Engineer: A phenylalanine in a loop stands out at this site on an acyl carrier protein from an unclassified Pseudomonas. The binder is a nanobody, numbered sequentially.

Target: METKRDKTQLTKAIIDLFVSTIGFIPRDAVTLKTNFIRDFAIIDDDLTCFMMQVKWQYQLKPEAGDWERIETIEEVVDLILAKPDL

Starting binder: QVQLVESGGGLVQAGGSLRLSCAASGFTFNIIYTHWYRQAPGKEREWVAAIPARNGATHYADSVKGRFTISRDNAKNTVYLQMNSLKPEDTAVYYCNVVERLRPLRYEHYWGQGTQVTVSS

Predicted structure:
């Protein structure tokens, strides 16, 4: 099963979700390479809430280790692209 | 009570420089971020620059990259915007926006009254 979304469309959707969830980040400051902690100093609880929203919206069931290693917008996008559409 | 006082605005010729200050006072244990915004008459408010309260990257709108620098002095609870190579299109009221985090995903935004920057050609 191959994914039907391209990376560009998914990146836009993930950035939109990030900005709507983290209510102090200007959209113009966010890129594919954005590191949640190094760039914006996002507190772990807020990041966890964002990642839970991604998991829910894309029906993901990531392993705990996968979850703990995600630091950038691109890694969120790549995790989604790597999963079969179920 | 959190209070924000912007200062440093004024009239300057194109190519000139100004340094804006945003001094914060009051109870601000959980300040996490400071932004500068600007608004020209009849236009929507525009984001200009951002700095985290802790270590992290500064961020700039494309229209000001390379000309403006945001910085902070934690001992004085003050954030600065150094504006170089000013253009007439930089003319606006500049607002400081300070973000307090109350709890996960709950943020309070504080705004100053603004400082006028006017760049003549």
């Amino acid at each position: 099963m191959e994914t039907k979304r391209d990376k560009t469309q998914l990146t836009k959707a993930i950035i939109d979700l990030f900005v709507s969830t983290i209510g102090f980040i200007p959209r113009d400051a966010v890129t594919l390479k954005t590191n949640f902690i190094r760039d914006f100093a996002i507190i772990d609880d807020d990041l966890t809430c964002f990642m839970m929203q991604v998991k829910w919206q894309y029906q993901l069931k990531p392993e705990a280790g996968d979850w703990e290693r995600i630091e950038t917008i691109e890694e969120v996008v790549d995790l989604i692209l790597a999963k079969p559409d179920l | 009570q959190v209070q924000l006082v912007e200062s440093g605005g004024g009239l300057v010729q194109a190519g000139g420089s100004l340094r804006l200050s945003c001094a914060a006072s009051g109870f601000t244990f959980n300040i996490i971020y400071t932004h500068w915004y600007r608004q020209a008459p009849g236009k929507e408010r525009e984001w200009v620059a951002a700095i985290p309260a802790r270590n992290g990257a500064t961020h700039y709108a494309d229209s000001v990259k390379g000309r403006f620098t945001i910085s902070r002095d934690n001992a004085k609870n003050t954030v600065y915007l150094q504006m170089n190579s000013l253009k007439p299109e930089d003319t606006a009221v500049y607002y400081c926006n300070v973000v307090e985090r109350l709890r996960p995903l709950r943020y309070e935004h504080y705004w100053g009254q603004g400082t006028q920057v006017t760049v003549s050609s």

Analyst: That is the target's Phe24, which lies near its Phe40 and the acidic Asp39, Asp45 and Asp46. All structures and outcomes here are computed, with no measurement behind them. Each mutant carries swaps in the binder and is compared with the baseline, the best design so far.

Engineer: In CDR3, Leu105 contacts the target's Thr21, Asp46 and Cys49, while Tyr107 covers target residues Ile22 to Phe24 and hydrogen-bonds to Asp46. Would L105D with Y107K leave binding unaffected?

Analyst: No, predicted binding drops sharply, with no reliable pose. Charges probably suit this partly nonpolar patch poorly, though either swap could be responsible.

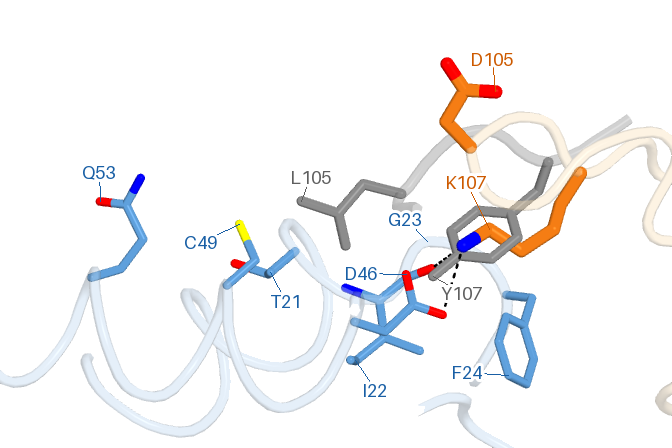
L105D and Y107K near Thr21, Phe24 and Asp46, with old side chains gray, new ones orange and target residues blue. The close-ups each come from a single predicted structure, whose polar contacts are dashed; some don't hold up in repeat predictions, and the text doesn't count them.

Engineer: Pro52 in CDR2 grazes the target's Asp39, Phe40 and Ala41, and Pro104 its Asp45 and Asp46. How do P52V and P104T affect the bound state?

Analyst: It is predicted to be stabilised, making this the baseline. Val52 packs against Phe40 and Thr104 against Asp45. The binder's Arg54 reaches Ala41 and its Asn55 bonds to the target's Arg38 backbone, though its Ala57 loses a backbone bond to Asp39. Replacing rigid prolines may let the loops settle closer.

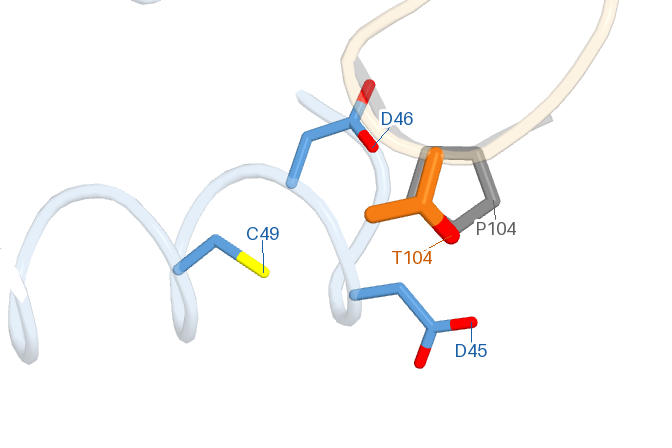
P104T beside the target's Asp45, Asp46 and Cys49.

Engineer: Arg101 in CDR3 touches the target's Ile43 and forms a salt bridge with Asp46. Gain, loss or no change from R101G?

Analyst: A large predicted loss, leaving no trustworthy pose. Glycine gives up both charge pairing and packing, and may loosen the loop.

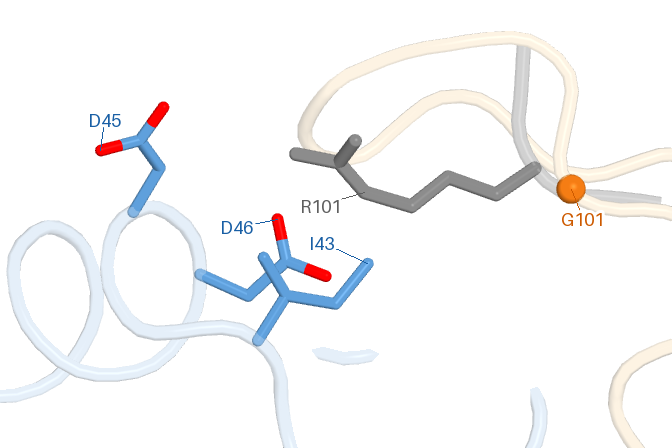
R101G near the target's Ile43 and Asp46.

Engineer: Arg54 rests on the target's Ala41, and Thr104 on its Asp45. Do R54N and T104Y weaken or strengthen the grip?

Analyst: They weaken the modelled grip greatly. Asn54 hardly reaches Ala41, Tyr104 still meets Asp45, and the binder's Leu105 leaves Thr21. The bulky ring may displace CDR3, but its effect isn't isolated.

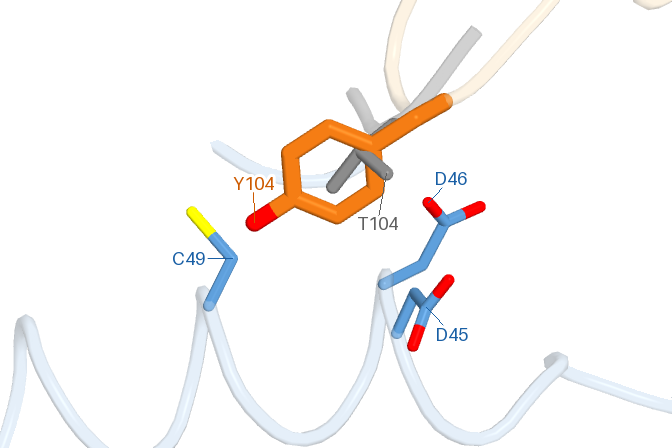
T104Y beside the target's Asp45, Asp46 and Cys49.

Engineer: Tyr33 in CDR1 contacts both target phenylalanines and bonds to the Phe40 backbone. His59 in CDR2 contacts Asp39 and Phe40, bonding to the Asp39 backbone. Will the Y33M, H59Y mutant bind worse?

Analyst: Yes, far worse in the prediction, with no dependable pose. Both swaps alter groups that bond to target backbone, so either might matter.

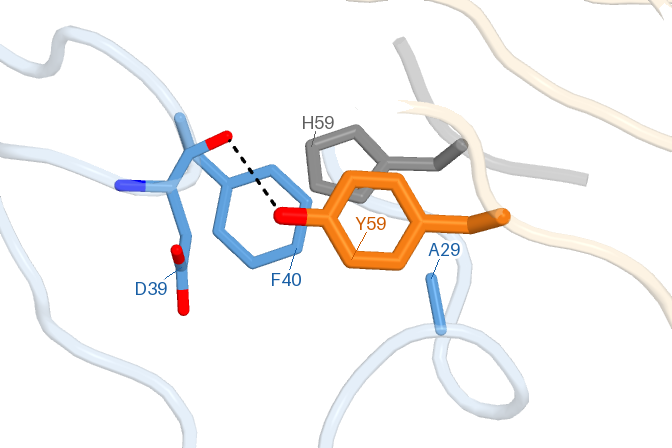
H59Y near the target's Ala29, Asp39 and Phe40.

Engineer: Leu105 sits against the target's Thr21, Asp46 and Cys49. Would L105I leave binding unchanged?

Analyst: No, it is expected to drop. Ile105 keeps the backbone bond to Asp46 and the packing on Asp46 and Cys49, but misses Thr21. Branching nearer the backbone probably shortens its reach.

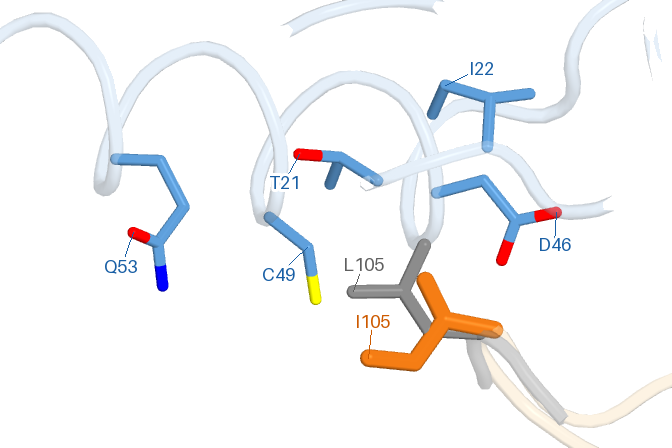
L105I among the target's Thr21, Asp46 and Cys49.

Engineer: Tyr107 spans the target's Phe24 loop and Asp46. What does Y107I alone do to the bound state?

Analyst: It is strongly destabilised in the model, and no clear pose emerges. Being nonpolar seems insufficient here, since isoleucine lacks both the broad ring and the hydroxyl.

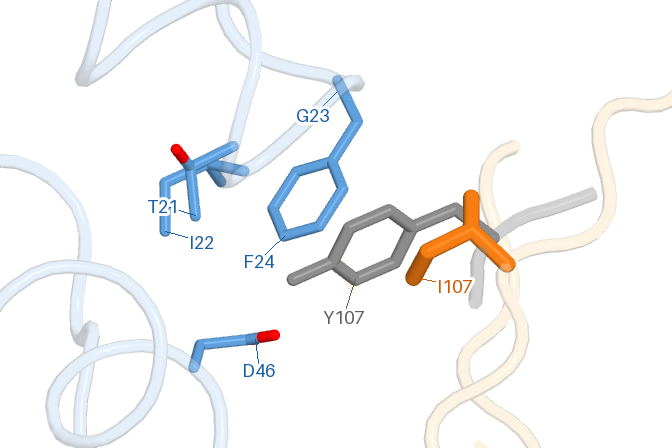
Y107I near the target's Ile22, Gly23, Phe24 and Asp46.

Engineer: Tyr33 lies against the target's Phe24 and Phe40. Gain, loss or no change from Y33E?

Analyst: A heavy predicted loss, without a credible pose. Burying a carboxylate between aromatic rings on an acidic target is probably costly.

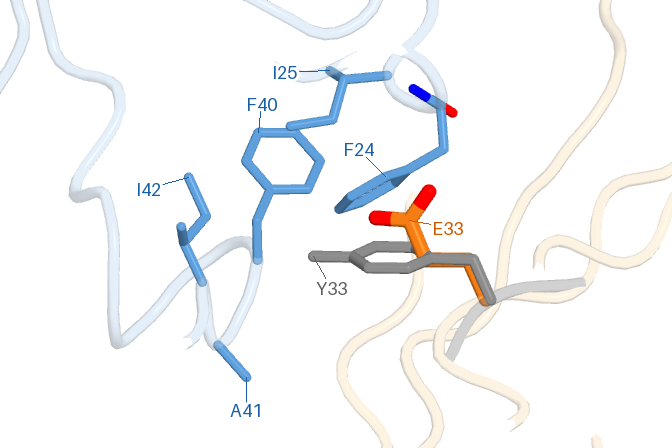
Y33E laid onto the earlier design's pose, near the target's Phe24 and Phe40.

Engineer: Val52 packs against the target's Phe40. Does V52F tighten or loosen the grip?

Analyst: The computed grip is much looser, and the pose becomes uncertain. A ring may be too large for the space valine fills.

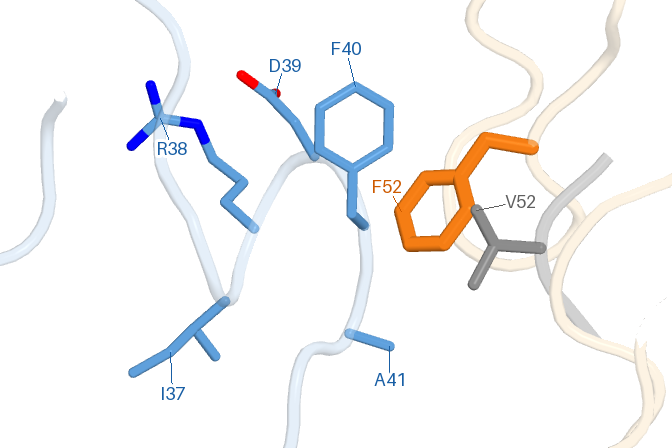
V52F near the target's Asp39, Phe40 and Ala41.

Engineer: Asn55 in CDR2 hydrogen-bonds to the target's Arg38 backbone. Is N55D going to bind worse?

Analyst: Yes, far worse by prediction, with no settled pose. Aspartate has a similar shape but cannot donate a side-chain hydrogen bond, and the target's acids may repel it.

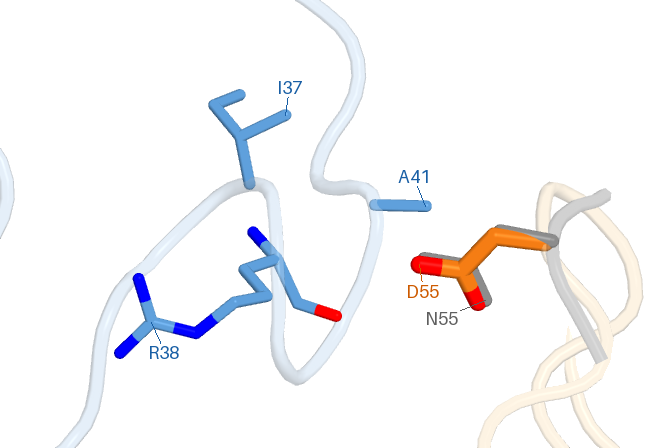
N55D laid onto the earlier design's pose, near the target's Arg38 and Ala41.

Engineer: Val99 in CDR3 touches the target's Phe24. Is binding indifferent to V99M?

Analyst: No, predicted binding falls steeply and no convincing pose remains. The longer side chain probably crowds Phe24.

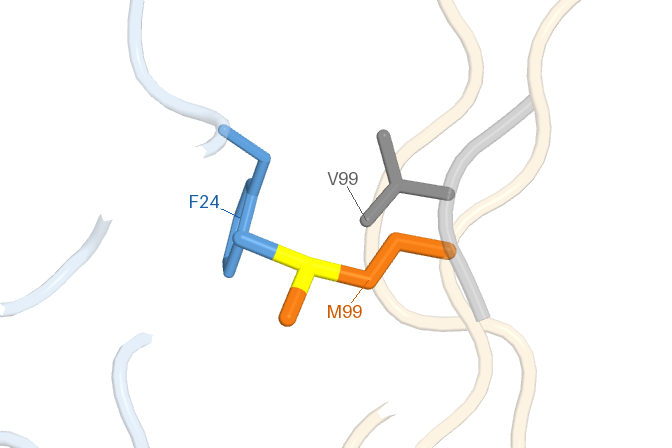
V99M beside the target's Phe24.

Engineer: Asn55 bonds to the target's Arg38, and Leu105 meets its Thr21, Asp46 and Cys49. How does the bound state respond to N55V with L105F?

Analyst: It is predicted to be destabilised. Phe105 retains leucine's contacts and the binder's Thr104 gains a hydrogen bond to Asp45, while Val55 trades the Arg38 bond for packing on Ala41. That trade is a plausible cause, though the swaps aren't separated.

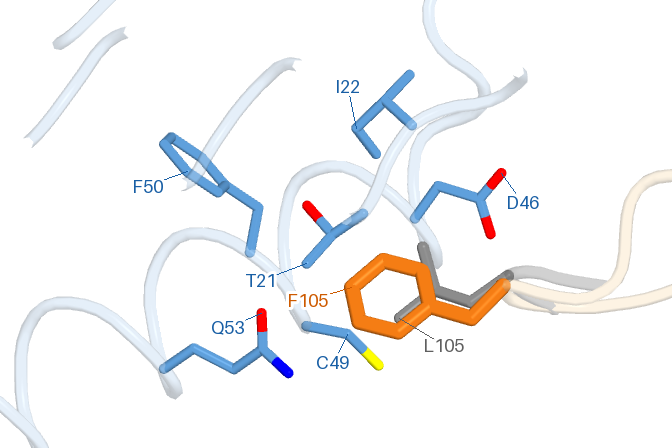
L105F among the target's Thr21, Asp46 and Cys49.

Engineer: Ala57 in CDR2 only brushes the target's Arg38 and Asp39. Gain, loss or no change from A57G?

Analyst: A predicted loss. Gly57 makes no lasting target contact, and its flexibility may unsettle the loop.

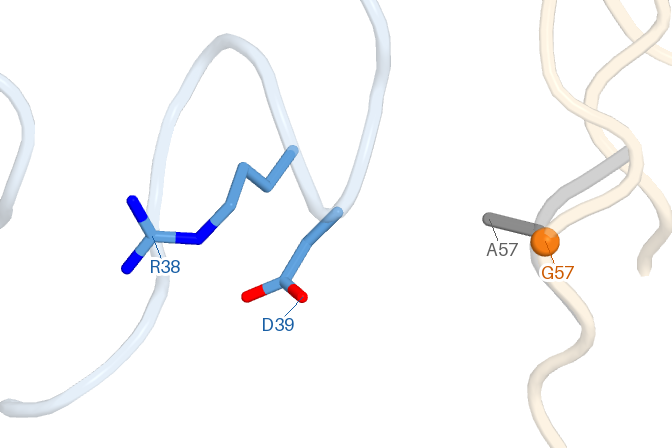
A57G near the target's Arg38 and Asp39.

Engineer: Tyr33 contacts the target's phenylalanines, and Arg101 its Ile43 and Asp46. Do Y33K and R101N strengthen or weaken the grip?

Analyst: They weaken it severely in the model, leaving no reliable pose. The salt bridge is removed and a charge enters a nonpolar patch, and either could suffice.

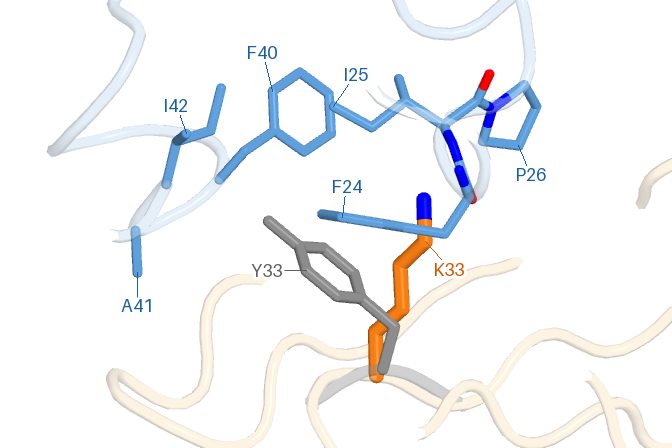
Y33K laid onto the earlier design's pose, near the target's Phe24 and Phe40.

Engineer: Arg54 contacts the target's Ala41, while Ala57 skims its Arg38 and Asp39. Will R54V with A57V bind worse?

Analyst: No, it is predicted to bind better and becomes the baseline. Val54 scarcely touches Ala41, but Val57 packs against Asp39. Extra bulk at 57 would fit the glycine result, though neither swap can take sole credit.

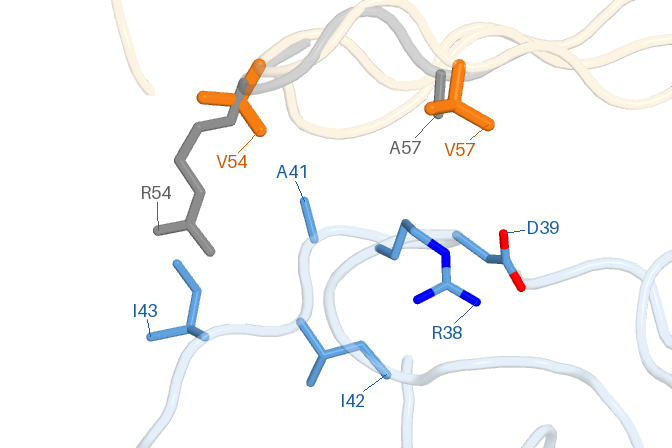
R54V and A57V near the target's Arg38, Asp39 and Ala41.

Engineer: His59 now touches the target's Ala29, Asp39 and Phe40, still bonding to the Asp39 backbone. Would H59F leave binding as it is?

Analyst: No, expected binding drops a long way, with no firm pose. Histidine's small polar ring seems to matter, which would also fit the earlier H59Y mutant.

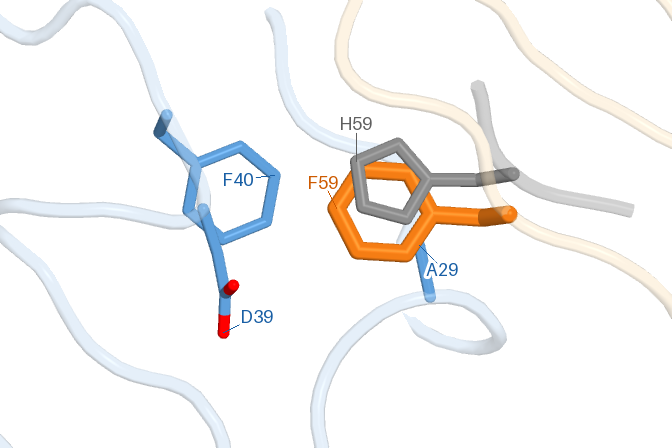
H59F near the target's Ala29, Asp39 and Phe40.

Engineer: In this baseline, Tyr33 contacts the target's Ile25 and Phe40 and bonds to the Phe40 backbone. What is the impact of Y33I on the bound state?

Analyst: It is stabilised in the prediction, and the swap is carried forward. Ile33 gives up the hydrogen bond but packs against both Phe24 and Phe40. The binder's Ile32 gains contact with Phe24, while its His109 exchanges Phe24 packing for a bond to the Gly23 backbone. A compact nonpolar side chain apparently fits better between the rings.

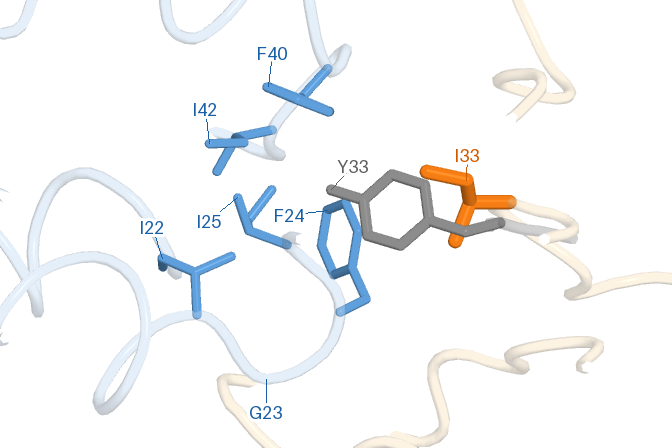
Y33I among the target's Phe24, Ile25 and Phe40.

Engineer: Ile33 touches both target phenylalanines, and Val52 touches Phe40. Gain, loss or no change from reverting them with I33Y and V52P?

Analyst: A large computed loss. Tyr33 contacts both rings and bonds to the Asp39 backbone, and the binder's His109 regains Phe24, but Pro52 has no steady contact. The binder's Asn55, Val57 and His59 lose Arg38, Asp39 and Ala29 respectively, suggesting that proline reshapes CDR2, although tyrosine may contribute.

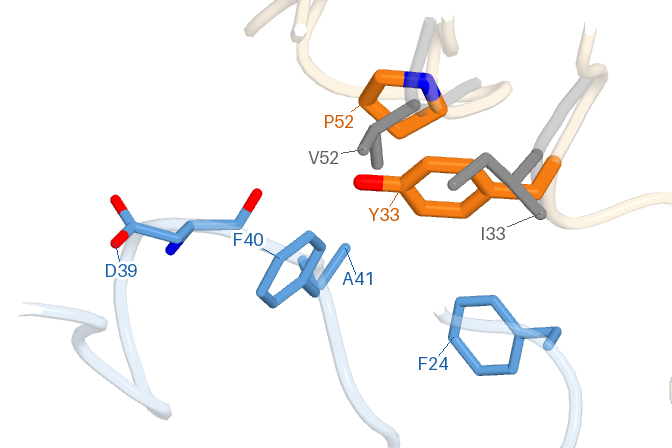
I33Y and V52P near the target's Phe24, Asp39 and Phe40.

Engineer: Ile32 in CDR1 rests against the target's Phe24, and Thr104 against its Asp45. Do I32V and T104I weaken or strengthen the grip?

Analyst: Neither, the predicted grip is essentially unchanged, so the baseline stays. Val32 still meets Phe24, and Ile104 touches Asp45, Asp46 and Cys49. The broader contact brings no evident benefit, unless the swaps offset each other.

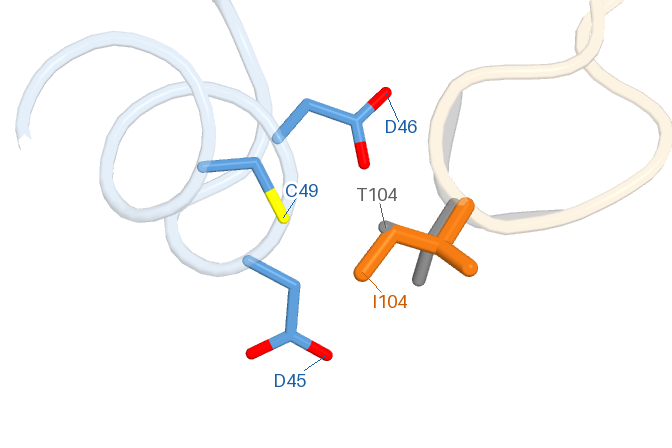
T104I beside the target's Asp45, Asp46 and Cys49.

Engineer: Which design is best overall?

Analyst: The one carrying Y33I, P52V, R54V, A57V and P104T. It has a confidently modelled interface and is predicted to bind far better than the start.

Final binder: QVQLVESGGGLVQAGGSLRLSCAASGFTFNIIITHWYRQAPGKEREWVAAIVAVNGVTHYADSVKGRFTISRDNAKNTVYLQMNSLKPEDTAVYYCNVVERLRTLRYEHYWGQGTQVTVSS

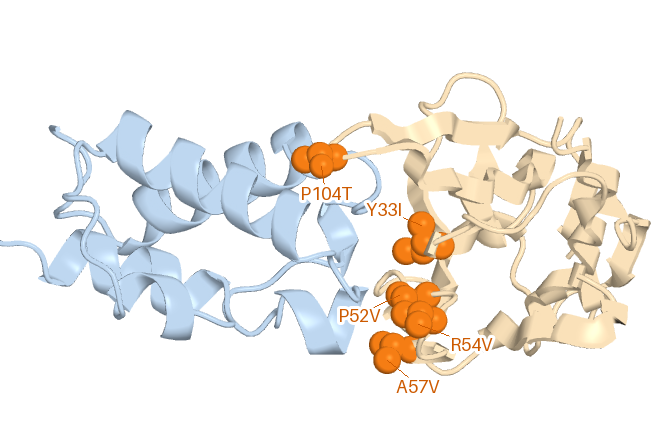
The whole final complex, with the target pale blue, the binder pale orange and side chains that differ from the start as orange spheres.

Engineer: What does this target want from a binder?

Analyst: The predictions favor compact nonpolar side chains around the target's Phe24 and Phe40, supplied by the binder's Ile33, Val52 and Val99. Around the target's Asp46, they favor Arg101 for the salt bridge, Tyr107 for its ring and hydroxyl, and Leu105 for its reach to Thr21. Along the target's Arg38 and Asp39, they favor Asn55 and His59 as backbone hydrogen-bond partners, with Val57 packing alongside. The binder's His35 and Trp47 also contact the target but remain untested.

The predictions argue against acids at binder positions 33 and 55, extra bulk at 52 and 99, phenylalanine at 59, and glycine at 57 or 101. Even on this acidic target, they favor a close fit over simply adding positive charge.